The starting design is a helical minibinder of 72 residues, and its target is a bacterial isopentenyl-diphosphate delta-isomerase. The structures are models, so every effect on binding described here is a prediction.

Target sequence: MEHVVLVDDYNKVLGTAPKDTVHTTDTPLHRGFSLFVFNRDKELLVTRRAYTKKTFPGKWTNTVCGHPQLNEAPEAAALRRLKDELGMTAGSVRVVAPYRYKVADIHGILENEICPILVGYANDDPHPNIAEVGQWKWMPWREFLTETANLPDEYSPWCIEEAVILQSTYFRK

Starting binder sequence: MPDDKIKKFDEAIKGYKENNDEANIEDLMKIFLEFRDEINSVDDEVDDDTRDEYRQKLRQMAVAIILVDIKQ

The predicted pose of the binder on its target:
Amino acid sequence: MEHVVLVDDYNKVLGTAPKDTVHTTDTPLHRGFSLFVFNRDKELLVTRRAYTKKTFPGKWTNTVCGHPQLNEAPEAAALRRLKDELGMTAGSVRVVAPYRYKVADIHGILENEICPILVGYANDDPHPNIAEVGQWKWMPWREFLTETANLPDEYSPWCIEEAVILQSTYFRK
Amino acid sequence: MPDDKIKKFDEAIKGYKENNDEANIEDLMKIFLEFRDEINSVDDEVDDDTRDEYRQKLRQMAVAIILVDIKQ
């Protein structure tokens, strides 16, 4: 059974919970990740959440998000979910910045994650799992930033916040 | 206090517009990250409406920073 890893504020493991029941109006802090995949032309793979997703259906977002399993490094979790959701693998997957968020959807269901930002690289197009991903496109990074600023309601709130962090730390050096 | 960071951010944005100076992104990012950390620290102490307002303001700060950055 798929699970999430419950943690304290210092990312110390407290236990696990079933993934399918953990999200409520009072979701405990748990581990996540956010992966941004770029190709050789420095375009981001941007994906649209399937309309059947429980939270934020139909929103555009970074390449893939997910939940590490117990004893699973965030890089390994990102590669696993990239394969499961998009039929892809990526190279050089690594954590590039910390991130944490707590946000409720329109139904009051809470996301509550220590959710490091990862970057990876791939040049092949995805083969999406339509239960997870409804659309995808490669976007030049500056066009992605421009669109999140002009159409923020079309994007997940975490990807906008994560994009500004990446722009200011990872890409502006 | 989170409201102090909102005011500080709004003043920094006004200063950027008047000076037309690209140096303000680093200042804006510092306020953004301090606000994020502060709202996360009081998250369990505020009601749901206040939490939602703070998260919405954080997203608005991110959008504002992006808009400043792409004009450069």
């Amino acid at each position: 059974m798929e699970h999430v890893v419950l943690v304290d504020d210092y990312n110390k493991v407290l236990g696990t919970a079933p993934k399918d029941t953990v999200h409520t109006t009072d979701t405990p802090l748990h581990r996540g990740f956010s992966l941004f995949v770029f190709n050789r032309d420095k375009e981001l793979l941007v994906t649209r959440r399937a309309y059947t997703k429980k939270t934020f259906p139909g929103k555009w977002t970074n390449t893939v998000c997910g939940h590490p399993q117990l004893n699973e490094a965030p890089e390994a979790a990102a590669l696993r979910r990239l394969k499961d959701e998009l039929g892809m693998t990526a190279g050089s997957v690594r954590v590039v910045a910390p991130y944490r968020y707590k946000v409720a959807d329109i139904h009051g269901i809470l996301e509550n994650e220590i959710c490091p930002i990862l970057v990876g690289y791939a040049n092949d197009d995805p083969h999406p799992n339509i239960a997870e991903v409804g659309q995808w496109k490669w976007m030049p990074w500056r066009e992605f930033l421009t669109e999140t600023a002009n159409l923020p309601d079309e994007y997940s709130p975490w990807c906008i916040e994560e994009a500004v962090i990446l722009q200011s730390t990872y890409f502006r050096k | 206090m989170p409201d102090d960071k909102i005011k500080k951010f709004d003043e920094a944005i006004k200063g950027y517009k008047e000076n037309n100076d690209e140096a303000n992104i680093e200042d804006l990012m510092k306020i953004f990250l301090e606000f994020r950390d502060e709202i996360n620290s009081v998250d369990d102490e505020v009601d749901d409406d206040t939490r939602d307002e703070y998260r919405q303001k954080l997203r608005q700060m991110a959008v504002a920073i992006i808009l400043v950055d792409i004009k450069q």

The binder rests on the target with its second and third helices. Binder M29, F32, A62, I65 and I66 gather around V164 on a target helix, while F32 and L58 lie against target E161. Binder V63, I66, L67 and I70 cover the nearby target surface from L145 to P152. Salt bridges join binder R55 to target E161, binder R59 to target D153, and binder D43 and D44 to K102 on a target strand.

Each round mutates the template, meaning the best design so far, and is compared with it. Mutations always refer to binder residues.

## Round 1

With I25→Q, A62→R and I66→F, the binder is predicted to bind far more weakly. No reliable pose emerges, so only the old contacts offer clues. A62 sits against target V164, and I66 fits among target L145, A149 and V164. A long, charged arginine or a rigid ring could crowd this nonpolar patch, though neither is tested alone. I25 only grazes target R172. The template is unchanged.

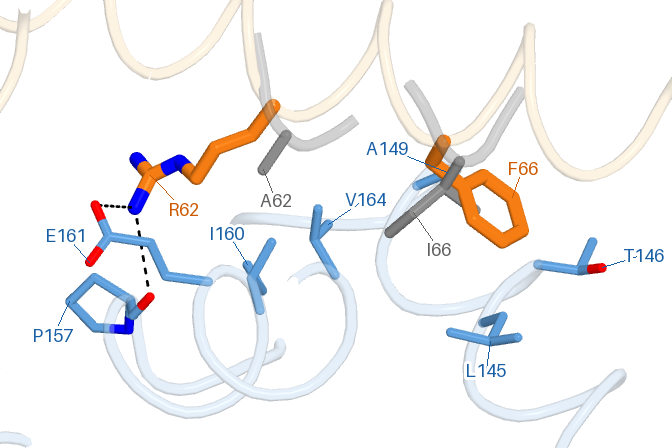
I66→F and A62→R near target L145, A149 and V164, with old side chains in gray, new ones in orange and target residues in blue. Each close-up shows one of several predicted models, with close polar atoms joined by dashes; the text goes by what most predictions agree on, which may be fewer bonds.

## Round 2

L33→E, R55→S and I65→R are predicted to destabilize the complex severely, and the model finds no convincing placement for the binder. Serine cannot keep the salt bridge from R55 to target E161. The other mutations put charges where I65 meets target V164 and L33 skims target I165. Burying charge there could be costly, but the effects cannot be separated. None is kept.

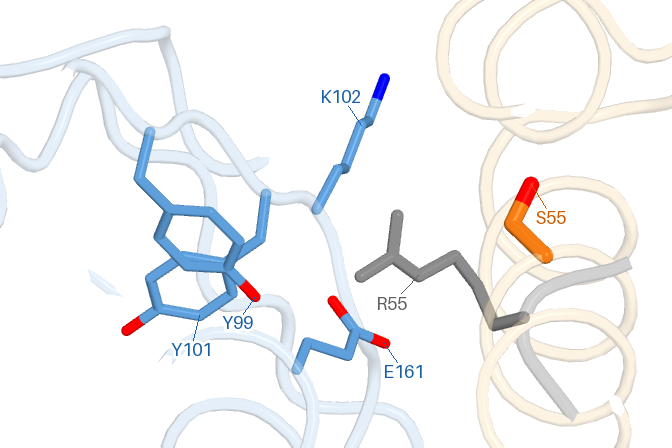
R55→S near target Y99, K102 and E161, with the variant laid onto the template's pose.

## Round 3

Predicted affinity stays about level after I25→F, M29→L and R36→E. F25 leans on target R172 and E36 on target Y99, both barely reached before. L29 keeps methionine's contact with target S168 but loses V164. Elsewhere, binder R55 gains a hydrogen bond to target Y99, and binder R59 leaves target I160. These gains and losses may cancel, and the template stands.

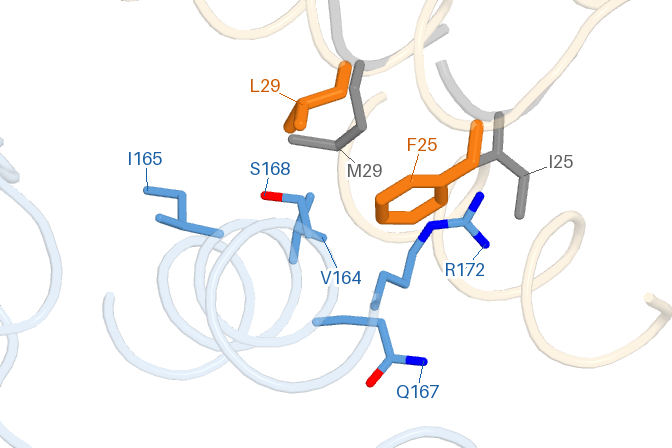
M29→L and I25→F beside target V164, S168 and R172.

## Round 4

D44→P alone makes little difference to predicted affinity. Proline gives up the salt bridge to target K102, and binder D43 loses its hold on that lysine too. Binder N40 meanwhile gains a hydrogen bond to the backbone of target R100. The charge pairs seem dispensable, perhaps because water competes for them or because the new bond compensates. The mutation is not retained.

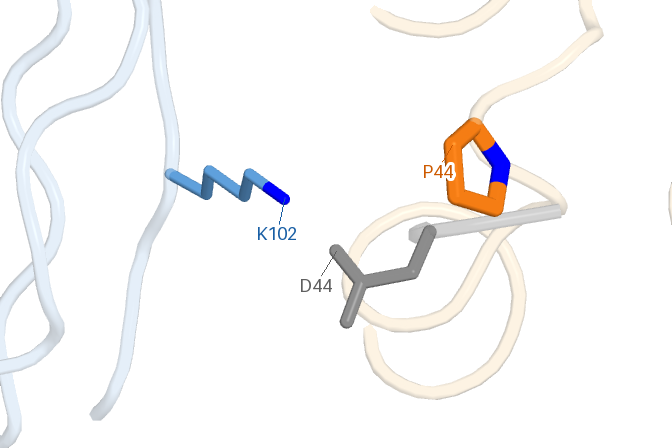
D44→P beside target K102.

## Round 5

The D69→V variant is predicted to bind about as tightly as the template. Valine still rests on target Q167 but cannot make aspartate's hydrogen bond, which suggests that bond adds little. Binder I70 picks up target L145, while binder R59 slips off target P157 and I160. D69 remains in the template.

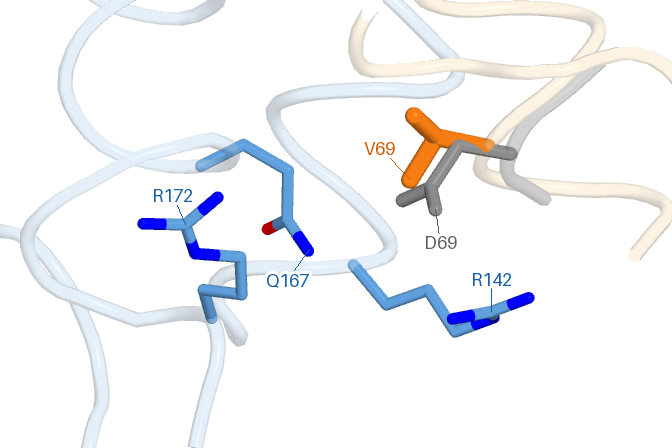
D69→V near target R142, Q167 and R172.

## Round 6

Together, M29→N, D43→Y and R59→V leave the predicted stability of the complex essentially unchanged. N29 scarcely reaches target V164 and S168, which methionine covered. V59 loses the salt bridge to target D153 and only brushes P157 and I160. Y43 trades its salt bridge for packing on target K102 and L110, and binder R55 gains target V103, possibly offsetting the losses. Nothing carries forward.

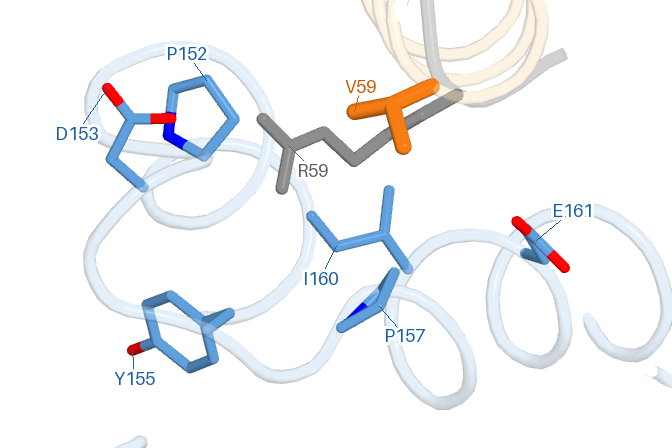
R59→V near target D153, P157 and I160.

## Round 7

Predicted affinity is much lower with F32→V, R55→W, I66→L and D69→F. There is no dependable pose to inspect. Valine would shrink the cover that F32 gives target E161 and V164, while tryptophan would replace the salt bridge to E161 with a bulky ring. The other mutations reshape contacts around target L145 and Q167. No single cause can be assigned, and the set is dropped.

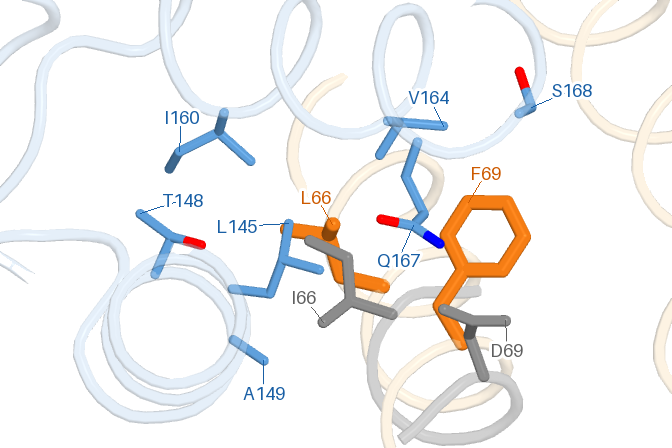
I66→L and D69→F near target L145, A149, V164 and Q167.

## Round 8

F32→M, L33→M and I65→T are predicted to weaken binding sharply. M32 keeps target V164 but loses E161, and the smaller, more polar T65 hardly touches V164. M33 stays as marginal to target I165 as leucine was. Thinner nonpolar cover on this target helix is a plausible cause, consistent with the earlier rounds that altered F32 or I65. The template keeps both.

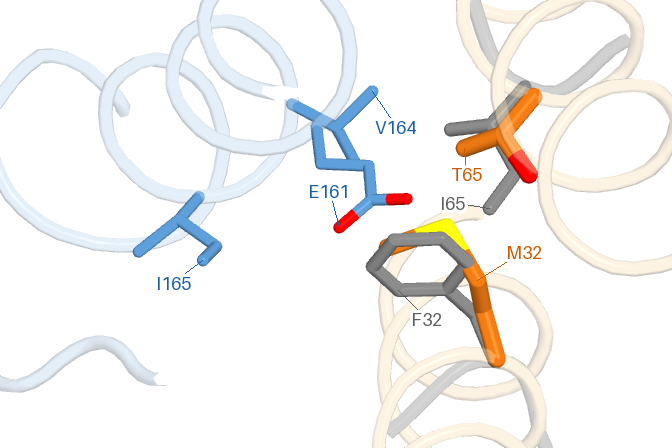
F32→M and I65→T against target E161, V164 and I165.

## Round 9

L67→A has no clear effect on predicted affinity. Alanine nearly loses the contact that leucine made with target A149, while binder I70 gains target L145. Binder V63 and I66 also cover A149, which may explain why the larger side chain can be spared. The template stays as it is.

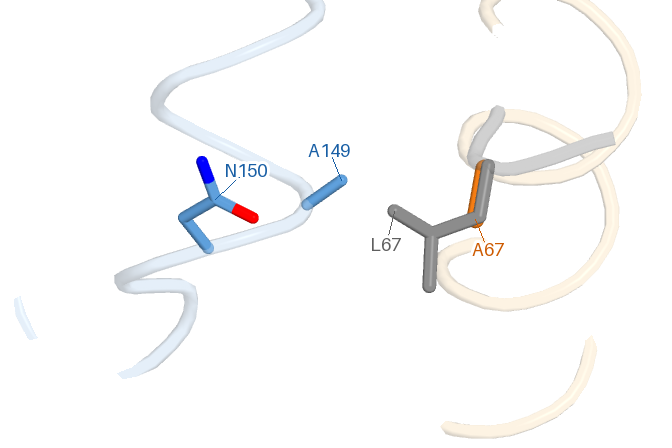
L67→A beside target A149 and N150.

## Round 10

With N40→I, the binder is predicted to bind more tightly. Asparagine barely reached target R100, whereas isoleucine packs against both R100 and Y101. Arginine's hydrocarbon stem and tyrosine's ring can each accommodate a nonpolar neighbor, which probably explains the gain. Binder R55 also settles on target V103, while binder R59 leaves target P157. This variant becomes the template.

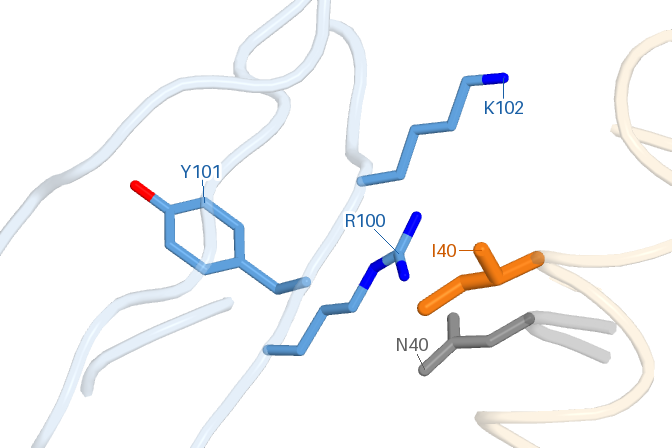
N40→I against target R100, Y101 and K102.

## Round 11

The combination of I25→V, E26→Y, D44→E and I70→V is predicted to destabilize the complex greatly. V70 keeps the backbone hydrogen bond to target R142 but loses the packing on L145 and T146. E44 no longer forms a salt bridge to target K102, although losing that was tolerated in round 4. Y26 gains packing on target R172, and V25 remains peripheral. These contacts do not clearly account for so large a drop. The template is unchanged.

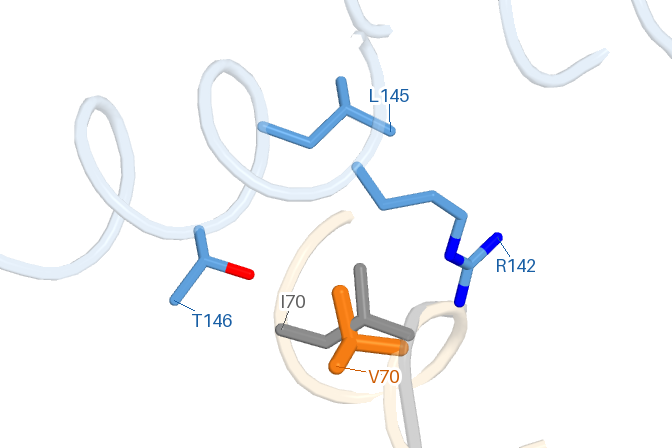
I70→V near target R142, L145 and T146.

## Round 12

Predicted affinity is higher with D48→K, R59→L and D69→T. L59 exchanges arginine's contact with target P152 and salt bridge to D153 for packing on P157 and I160. Leucine suits that nonpolar pair and reaches it better than valine did in round 6. T69 stays on target Q167 without the hydrogen bond, and position 48 has no lasting target contact either way. L59 is a likely contributor, though it is not isolated, and all three mutations enter the template.

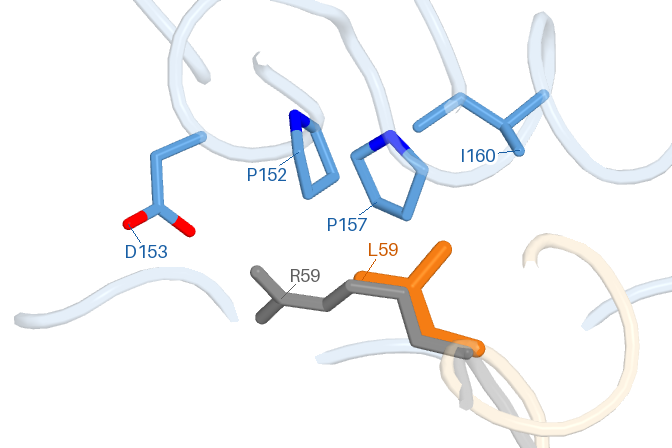
R59→L among target P152, D153, P157 and I160.

## Round 13

R36→H, R55→S, I66→L and I70→V are predicted to stabilize the complex, and all four are adopted. H36 packs on target Y99 and hydrogen-bonds to the backbone of R100, where arginine made only glancing contact. S55 trades packing on target V103 for a hydrogen bond to the backbone of K102. Shorter polar side chains may suit these exposed backbone groups.

L66 shifts from target L145 to T148 while keeping A149 and V164. V70 holds target L145 and T146, and the backbone hydrogen bond to R142 passes to binder T69. Binder L33 leaves target I165, and binder D44 loses its salt bridge. S55, L66 and V70 each appeared earlier in a much weaker predicted binder, so those losses may reflect the accompanying mutations or the different template.

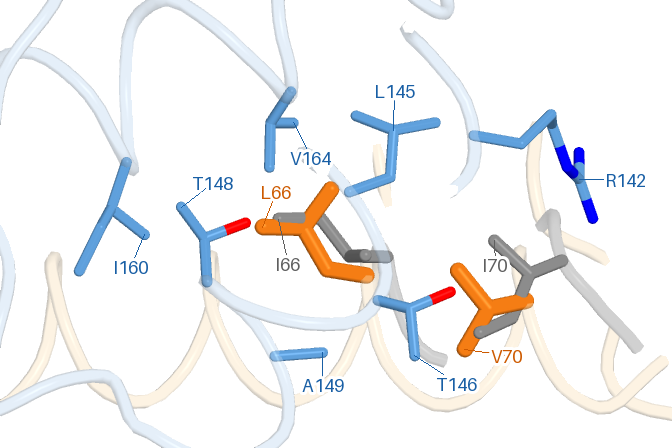
I66→L and I70→V against target L145, T146, T148, A149 and V164.

## Round 14

After M29→E, E53→Y and L58→F, predicted affinity is much the same. E29 keeps target S168 and gains a salt bridge to R172, but gives up V164. F58 lies on target E161 as leucine did, and position 53 stays out of contact. Binder A62 and L66 add packing on target I160 and L145, while binder D44 comes near the like-charged target D9. With no net gain, the template holds.

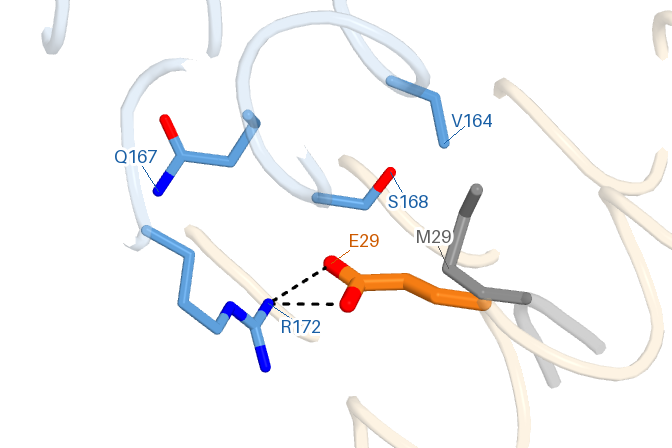
M29→E near target V164, S168 and R172.

## Round 15

A variant carrying I40→M, L59→V, A62→V and I65→K is predicted to bind much more weakly, with no trustworthy pose. Lysine would bring charge to the spot where I65 covers target V164, and valine would add bulk where A62 now meets target E161. The other mutations disturb packing on target R100, P157 and I160. The earlier losses involving positions 62 and 65 make those the leading suspects. The variant is set aside.

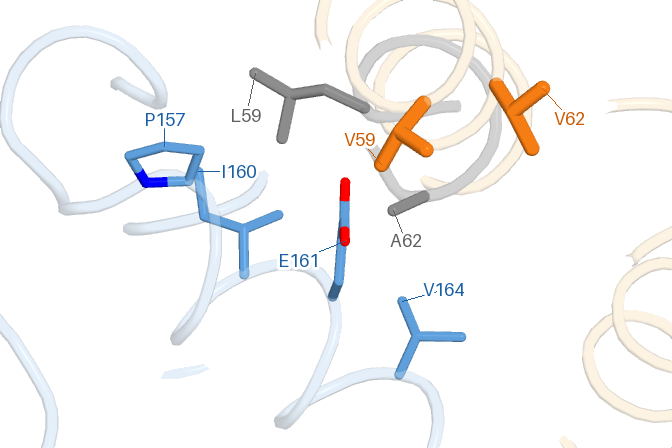
L59→V and A62→V near target P157, I160, E161 and V164, with the variant laid onto the template's pose.

## Round 16

D4→E, L33→F and R51→H leave the complex about as stable in the prediction. H51 removes a positive charge near target K102, packs on that lysine and hydrogen-bonds to its backbone. F33 reaches target I165, which leucine no longer did, and position 4 stays away from the target. Binder D44 again approaches target D9, but the contacts do not fully explain the lack of gain. These mutations are left out.

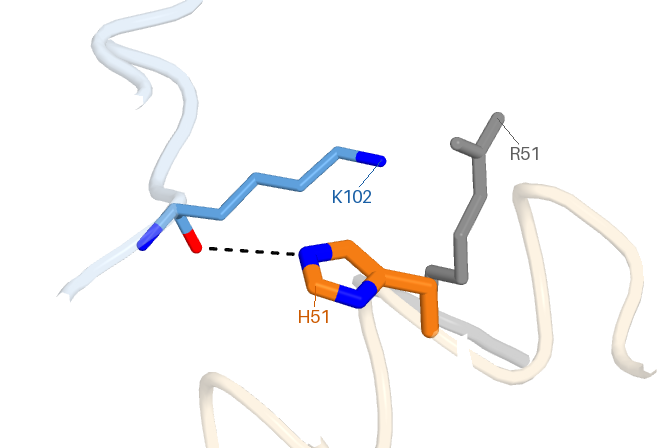
R51→H beside target K102.

## The final design

The best design is the template from round 13, which carries R36→H, N40→I, D48→K, R55→S, R59→L, I66→L, D69→T and I70→V. It is predicted to bind far more tightly than the starting design, and its interface is modeled with confidence.

Final binder sequence: MPDDKIKKFDEAIKGYKENNDEANIEDLMKIFLEFHDEIISVDDEVDKDTRDEYSQKLLQMAVAILLVTVKQ

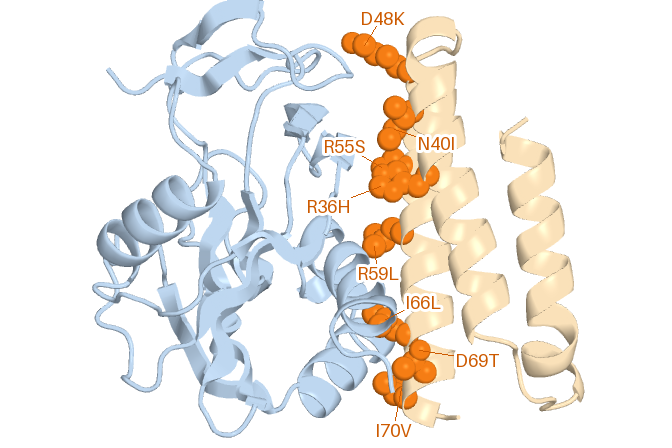
The final complex, with the target in pale blue, the binder in pale orange and side chains that differ from the start as orange spheres.

## What this target wants

The predictions favor close, nonpolar cover of the target helix bearing E161 and V164. That means a large aromatic at binder position 32, a small residue at 62 and a branched hydrophobe at 65. Every variant altering F32, A62 or I65 has much lower predicted affinity, although each also carries other mutations. Around this core, the favored design places binder L59 on target P157 and I160, with binder V63, L66 and V70 along the surface from target L145 to P152.

At the target strand, the predictions favor isoleucine at binder position 40 against target R100, the only gain traced to a single mutation. Compact polar residues at binder positions 36 and 55, able to hydrogen-bond to the target backbone, also belong to a favorable set. Binder positions 29, 43, 44, 67 and 69 appear more forgiving, and the starting salt bridges look replaceable. The changes to avoid are charge or polarity at binder position 65, added bulk at 62 and loss of the ring at 32.